The starting design was a 69-residue minibinder that laid two helices and a loop against a largely helical face of a bacterial DUF4411 family protein.

Target: MTQPARTYLLDTNVFVEAHRRYYGFDICPGFWHWLLHHQQANHIVSIDRVRQELKTGDVLDQWIKDTAPSDLFHSTQDAAVIAHFASMMGWVQASTQFKPAAKSQFANVADGWLAAYAKAHGHVLVTHEEYAPDAKKSVPLPNVCKQFGIQYLDTFAMLRELQARFLWEQA

Starting design: DEEKKLNKKMVKELKKIVKELKKSVKEDDEEAKKYIKPFLKYLQKIINSGDYDDETKDDVKELYDELSQ

Modelled complex:
Amino acid sequence: MTQPARTYLLDTNVFVEAHRRYYGFDICPGFWHWLLHHQQANHIVSIDRVRQELKTGDVLDQWIKDTAPSDLFHSTQDAAVIAHFASMMGWVQASTQFKPAAKSQFANVADGWLAAYAKAHGHVLVTHEEYAPDAKKSVPLPNVCKQFGIQYLDTFAMLRELQARFLWEQA
Amino acid sequence: DEEKKLNKKMVKELKKIVKELKKSVKEDDEEAKKYIKPFLKYLQKIINSGDYDDETKDDVKELYDELSQ
């Protein structure tokens, strides 16, 4: 079986929502084993700036320190990534739609780097954010993706595309 | 206030990027030139914007000048 044509780039909230809501370590360890399997197969990646946002001292942070491979989070210190980042941030800054606080916040979070990394590498960005054509108080990641031709989808679509099956197993 | 705090954090992040870009220029002339110009254009948009107070614009101008050397 050949690997999927796509590589999936995970935003911060994919990890947080999986841990807190959808696939808690105590009820669905299979999701986390599945994630690492696909990371080893080069189907799933994230970036160093997402790792930084996950340094919160909680169970998820500890799982990353103890279990996740160090190369799950790739470096964004790359010429192509920085060039795309600058272009995307320039577009956000020139916008008359977004409030100044939203522009400043976007400059401080991993989102612009995720978009830049996805663009530079042709990755599919995985996010639970929604496209919001009239957003003013935030810069939604999907709005950037649409502007720059970056494909995005959520965790559930990724699971279906990678044909994930989690089964209850009676002991 | 929270807006001023957010803008100071933004300037701090921009400073980190400028530091890394300057290091890359010292190590790789042609590759570094590919991302200097787009980043300078971004900084210029901040400087020329009505979005920020004079302190923030002055700080970004210093980064612009530093990277332009």

The binder's first helix ran from target S104 and N108 past F85 and W113 to Q77. Its second helix followed the target helix from A79 to Q93, and the following loop reached target Q93, P100 and K103. All structures and outcomes here were computed, and none reflects a measured affinity.

Trial 1 made the changes E13S, E31V, I46V and D51G. Binder E13 had grazed target R49 and N108, E31 had grazed A79, and I46 had rested on Q93. D51 had hydrogen-bonded to Q93, packed against P100 and formed a salt bridge with K103. The variant scored below the start. V46 still met Q93, S13 and V31 made only glancing contacts, and G51 merely brushed P100. Losing the aspartate's polar contacts was a plausible cause, though it was not isolated.

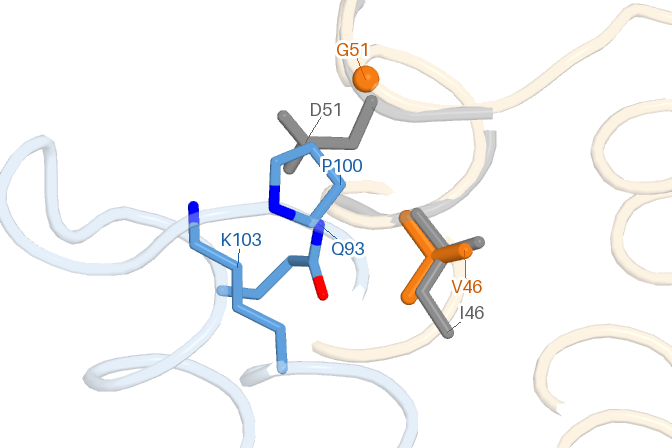
D51G and I46V near target Q93, P100 and K103, with old side chains gray, new ones orange and target residues blue. The close-ups each come from a single predicted structure, whose polar contacts are dashed; the text counts only contacts that most of the models share.

Trial 2 made I17S alone, replacing an isoleucine that lay against target F85 and W113. Predicted binding was much stronger, and this became the working design. S17 sat on I82 instead, while binder E20 gained D78 and I82 and L6 packed against N108. A few contacts with S104 and Q93 lapsed. Although isoleucine usually suits aromatic neighbours, its bulk may have kept the first helix from settling.

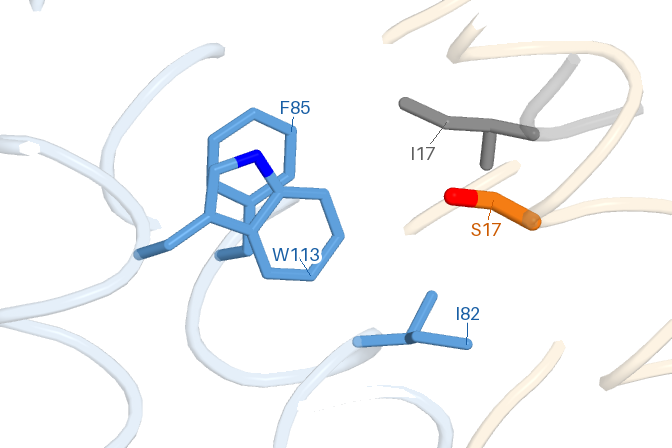
I17S beside target I82, F85 and W113.

Trial 3 combined S17I with D51Q, altering the serine on target I82 and the aspartate that met Q93, P100 and K103. It scored far below the working design. I17 returned to F85 and W113, and the contacts of binder L6 with N108 and E20 with D78 diminished. Q51 kept Q93 and P100 but lost the salt bridge. Given trial 2, the restored isoleucine probably explained much of the drop.

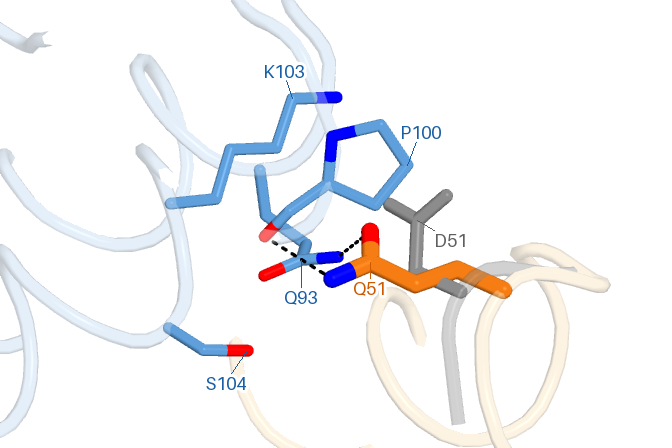
D51Q with target Q93, P100, K103 and S104.

Trial 4 introduced L6F, E13S, K16R and Y42F. In the working design, L6 lay against target N108, E13 paired with R49, K16 skimmed Q77, and Y42 covered A86 and M89. The result was a far poorer predicted binder. No reliable pose emerged, so there were no new contacts to interpret or to assign blame.

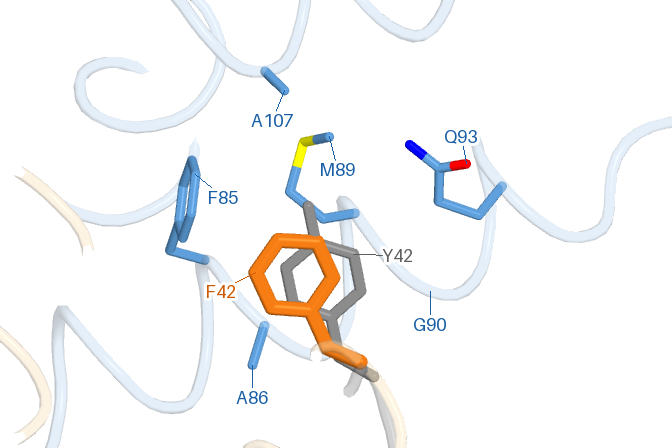
Y42F near target A86, M89 and neighbouring residues.

Trial 5 paired E3Q with E20V. E3 had no stable partner, while E20 lay over target Q77, D78 and I82. Predicted binding was stronger, and both changes entered the working design. Q3 hydrogen-bonded to S104, and V20 covered the same patch as the glutamate. The new bond may have helped, as may removing a negative charge beside D78, but their shares could not be separated.

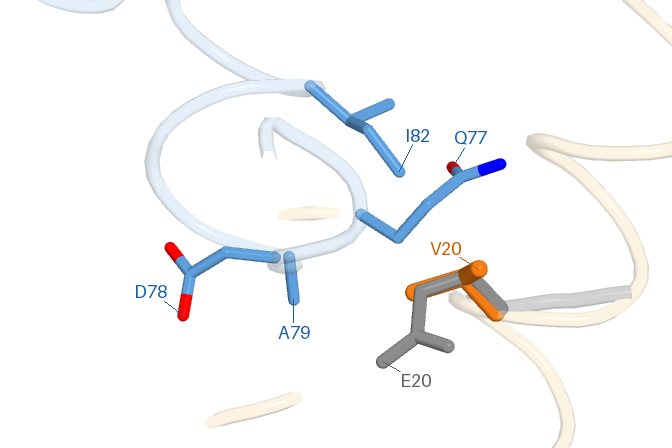
E20V over target Q77, D78, A79 and I82.

Trial 6 brought N7Q, K9L, P38F and K45E. N7 had brushed target S104, K9 had packed on N108 and hydrogen-bonded to its backbone, P38 had rested on A83, and K45 on G90. This variant scored well below the working design. Q7 found no steady partner, L9 only grazed N108, F38 skimmed A83, A86 and S87, and E45 moved to Q93. Looser packing along both helices was a likely explanation.

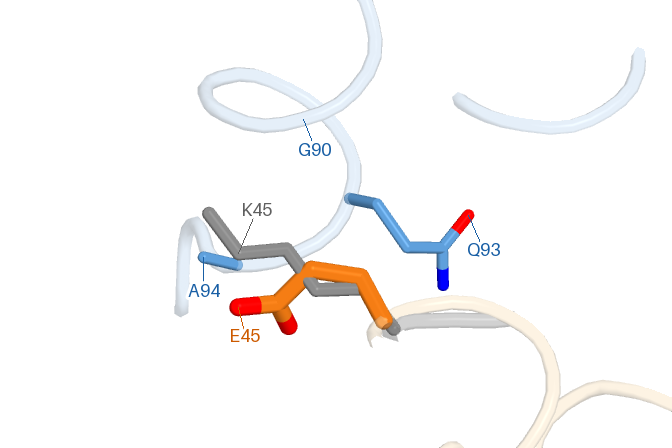
K45E near target G90, Q93 and A94.

Trial 7 tested E13T, replacing the glutamate that formed a salt bridge with target R49. Predicted binding was essentially unchanged, and the change was not kept. T13 packed against W113, suggesting that a small contact with the ring could stand in for the charge pair.

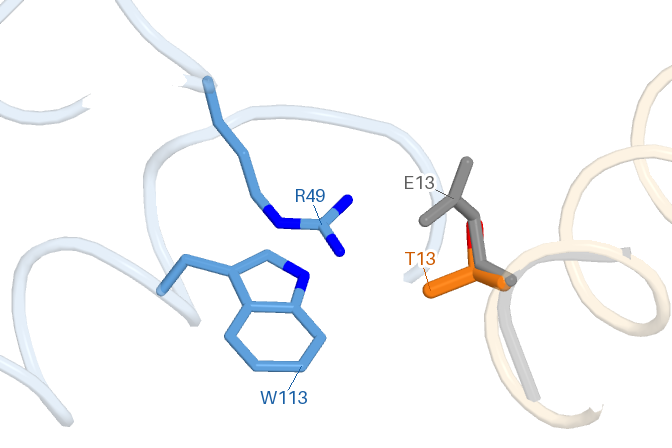
E13T with target R49 and W113.

Trial 8 made L6Y and Y52K. L6 had packed against target N108, with a backbone hydrogen bond, and Y52 had hydrogen-bonded to Q93. The pair gave a poorer predicted binder. Y6 retained N108 and added S104, but K52 only brushed Q93 and S104. Binder M10 lost A107, and S49 lost its bond to Q93. The larger ring may have displaced its neighbour, or the loop may have loosened.

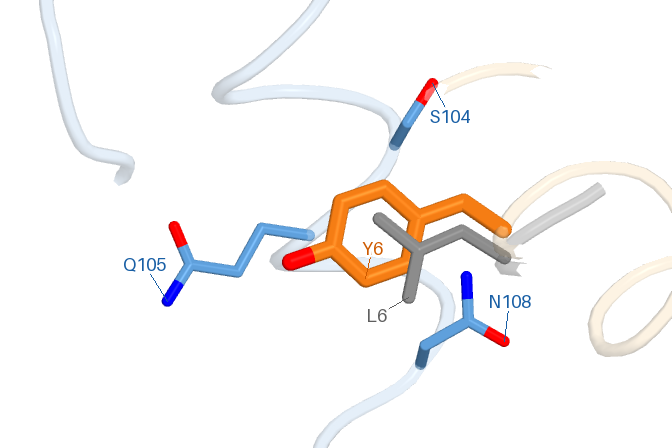
L6Y against target S104, Q105 and N108.

Trial 9 combined E13F, V20K, S24D and Y35H. E13 had paired with target R49, V20 had covered Q77, D78 and I82, S24 had grazed A79, and Y35 had lain across A79, A80 and A83. Predicted binding was much weaker, and the complex could not be modelled with confidence. Placing charged or more polar groups around the nonpolar A79 patch might have contributed, but no contacts were available to check this.

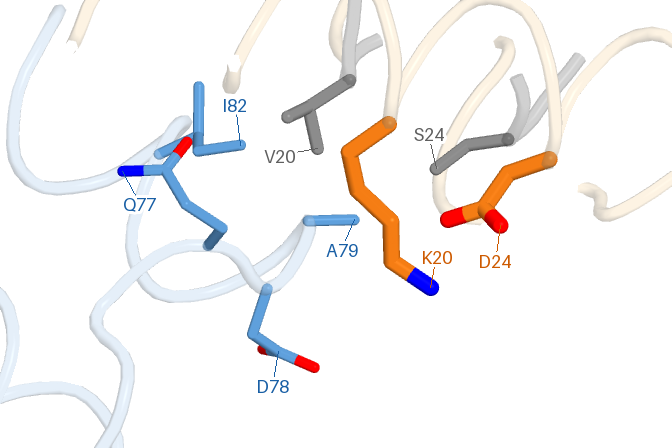
V20K and S24D near target Q77, D78, A79 and I82.

Trial 10 joined K45I to Y52K, replacing the lysine on target G90 and the tyrosine bonded to Q93. It scored about level with the working design, which stayed as it was. I45 spread over G90, Q93 and A94, while K52 made only passing contacts and binder M10 lost its hold on A107 and N108. Gains and losses may have cancelled. The result also hinted that L6Y had contributed to the drop in trial 8.

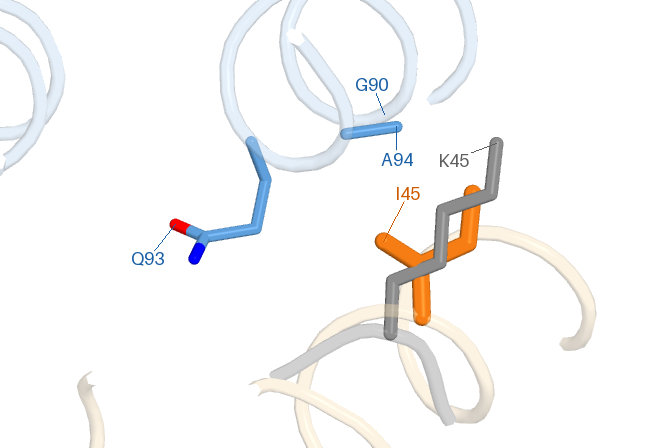
K45I over target G90, Q93 and A94.

Trial 11 made I46L, at a residue that only grazed target Q93. Predicted binding hardly moved, and the change was left out. L46 and binder S49 both packed against Q93, but K9 and M10 lost contacts with N108, and D51 lost its salt bridge to K103. Closer packing at Q93 apparently brought no net benefit.

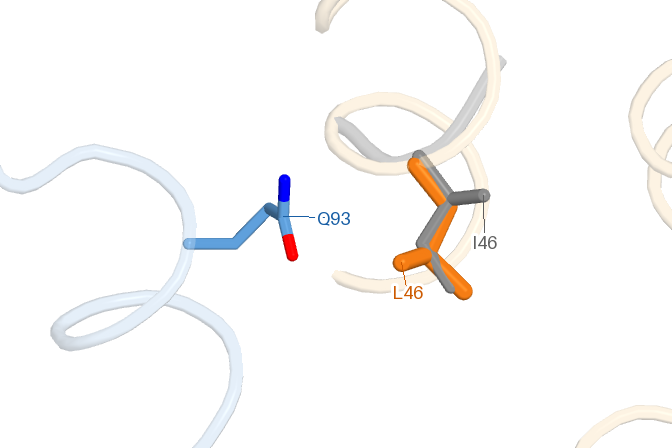
I46L beside target Q93.

Trial 12 reversed a charge with K34E, at a position with no steady target contact. The variant was an equivalent predicted binder and was not adopted. E34 also stayed clear of the target, which probably explained why its charge mattered so little.

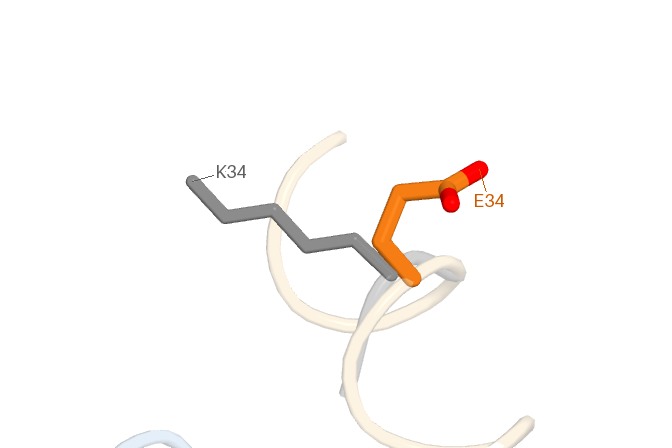
K34E, with no target residue close enough to be drawn.

Trial 13 combined I46L and Y52K, where the isoleucine had skimmed target Q93 and the tyrosine had hydrogen-bonded to it. The two scored on a par with the working design and were not retained. L46 packed on Q93, K52 brushed Q93 and S104, and binder S49 lost its bond to Q93. As in trial 10, the tyrosine's hydrogen bond looked dispensable when a nearby side chain added packing.

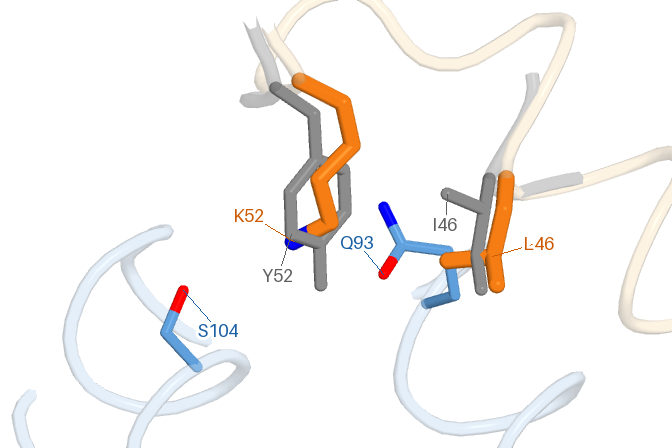
Y52K and I46L near target Q93 and S104.

Trial 14 made E13T, E30P, E31N and K45I. E13 had paired with target R49 and K45 had rested on G90, while neither E30 nor E31 had a steady partner. This was a better predicted binder, and all four changes were carried forward. T13 met W113 and I45 covered G90 and Q93, although D51 lost its salt bridge. P30 and N31 made no stable target contact, but might have steadied the turn into the second helix or reduced unfavourable negative charge. E13T had been neutral alone, so the gain probably involved the other changes.

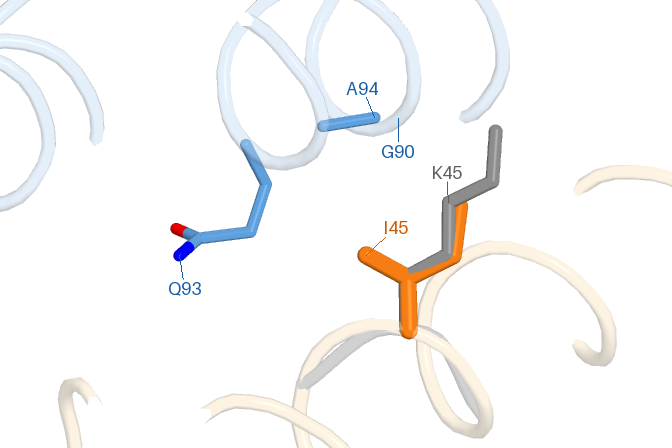
K45I beside target G90, Q93 and A94.

Trial 15 introduced L6K, S17L, Y35Q and D51N. L6 had sat on target N108, S17 on I82, and Y35 across A79, A80 and A83, while D51 had held Q93 and P100. Predicted binding was far weaker. Q35 kept the alanines, but K6 and N51 made only faint contacts. L17 reached F85 and W113, as isoleucine had, while binder T13 lost W113 and V20 lost Q77. This fitted the idea of crowding at position 17 without proving it.

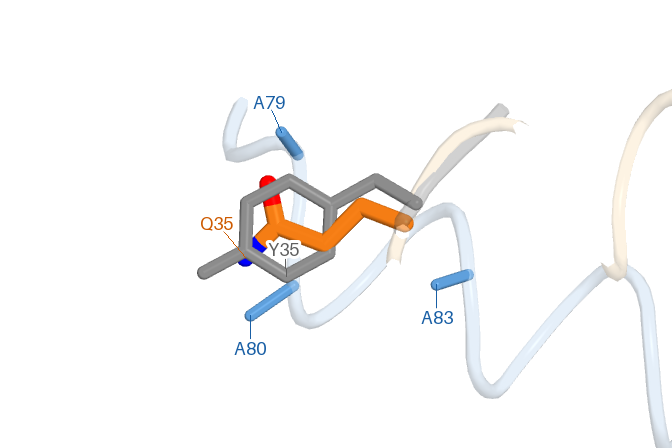
Y35Q over target A79, A80 and A83.

Trial 16 paired F39Y with D51V. F39 had packed against target I82 and A86, and D51 had bonded to Q93 and touched P100. The variant scored below the working design. Y39 kept the same partners and V51 kept P100, but both position 51 and binder S49 lost their bonds to Q93. Valine's inability to hydrogen-bond through its side chain seemed the likelier cause, though the added hydroxyl at 39 could not be excluded.

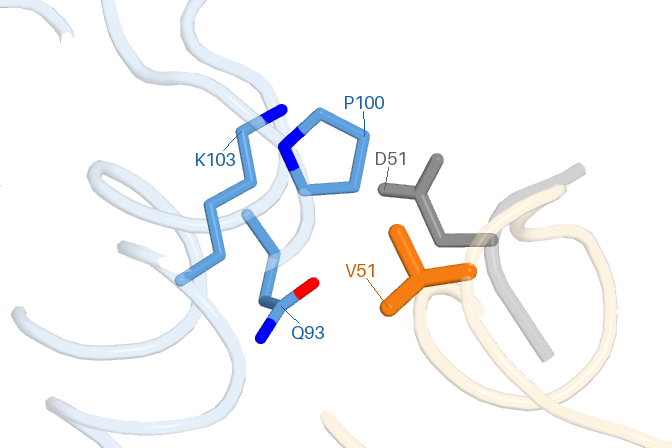
D51V with target Q93, P100 and K103.

Trial 17 made Y35I and Y52N, replacing the tyrosine over target A79, A80 and A83 and the one bonded to Q93. A much poorer predicted binder resulted. I35 no longer reached A80, N52 had no lasting contact, and binder D51 lost its bond to Q93. Reduced cover of the alanines and a less anchored loop may both have counted.

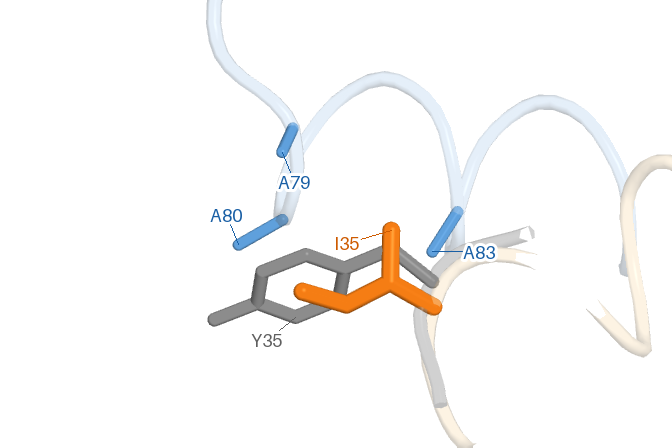
Y35I against target A79, A80 and A83.

Trial 18 combined V20S, Y35M, P38I and S49N. V20 had covered target Q77, D78, A79 and I82, Y35 the three alanines, and P38 just A83, while S49 had bonded to Q93. The design scored far below the working design, and its pose shifted. S20 hydrogen-bonded to Q77, M35 moved onto the valine's former patch, I38 met I82 and A83, and N49 bonded to Q93. Binder L6, T13 and S17 lost their packing, which the new hydrogen bonds apparently could not offset.

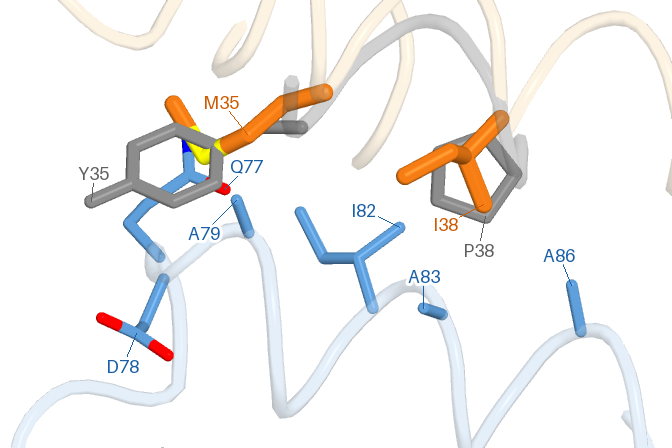
Y35M and P38I near target Q77, D78, A79, I82, A83 and A86, with the old binder laid onto the new pose.

Trial 19 brought L6H, S17D, P38S and F39L. L6 had rested on target N108, S17 on I82, P38 on A83, and F39 on I82 and A86. Predicted binding was weaker. H6 bonded to S104 and kept the backbone bond to N108, D17 met I82 and W113, S38 stayed on A83, and L39 lost I82. Binder M10 and T13 also lost their contacts. A charge in the nonpolar site at 17 and thinner packing at 39 were plausible causes.

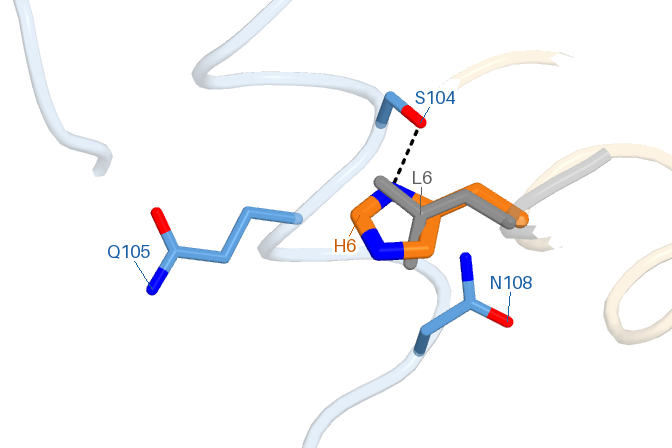
H6 from the L6H change, near target S104, Q105 and N108.

The best design overall came from trial 14 and carried E3Q, E13T, I17S, E20V, E30P, E31N and K45I. It scored far above the start, with a confidently predicted interface.

Final design: DEQKKLNKKMVKTLKKSVKVLKKSVKEDDPNAKKYIKPFLKYLQIIINSGDYDDETKDDVKELYDELSQ

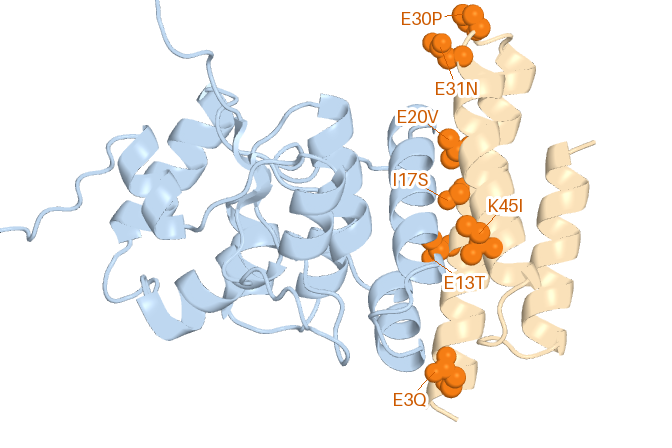
The final complex, with the target pale blue, the binder pale orange and side chains that differ from the start as orange spheres.

Against this target, the predictions most clearly favored a small, uncharged residue at binder position 17, next to target I82. Serine gave the only large gain traced to a single change, and variants restoring bulk or adding charge there scored lower. Along the rest of the first helix, the favored arrangement placed Q3 at target S104, L6, K9 and M10 around A107 and N108, T13 on W113, and nonpolar V20 and L21 near A79 and I82.

On the second helix, the predictions favored broad, largely aromatic cover of the target's small and nonpolar side chains: Y35 and P38 over the alanines from A79 to A83, F39 on I82 and A86, Y42 on A86 and M89, and I45 on G90 and Q93. In the loop they favored hydrogen bonding to target Q93, particularly from D51, whereas the salt bridges to R49 and K103 appeared dispensable. Replacing L6, Y35 or D51, or making position 20 polar, accompanied weaker predicted binding and is best avoided, with the caution that those changes were always tested alongside others.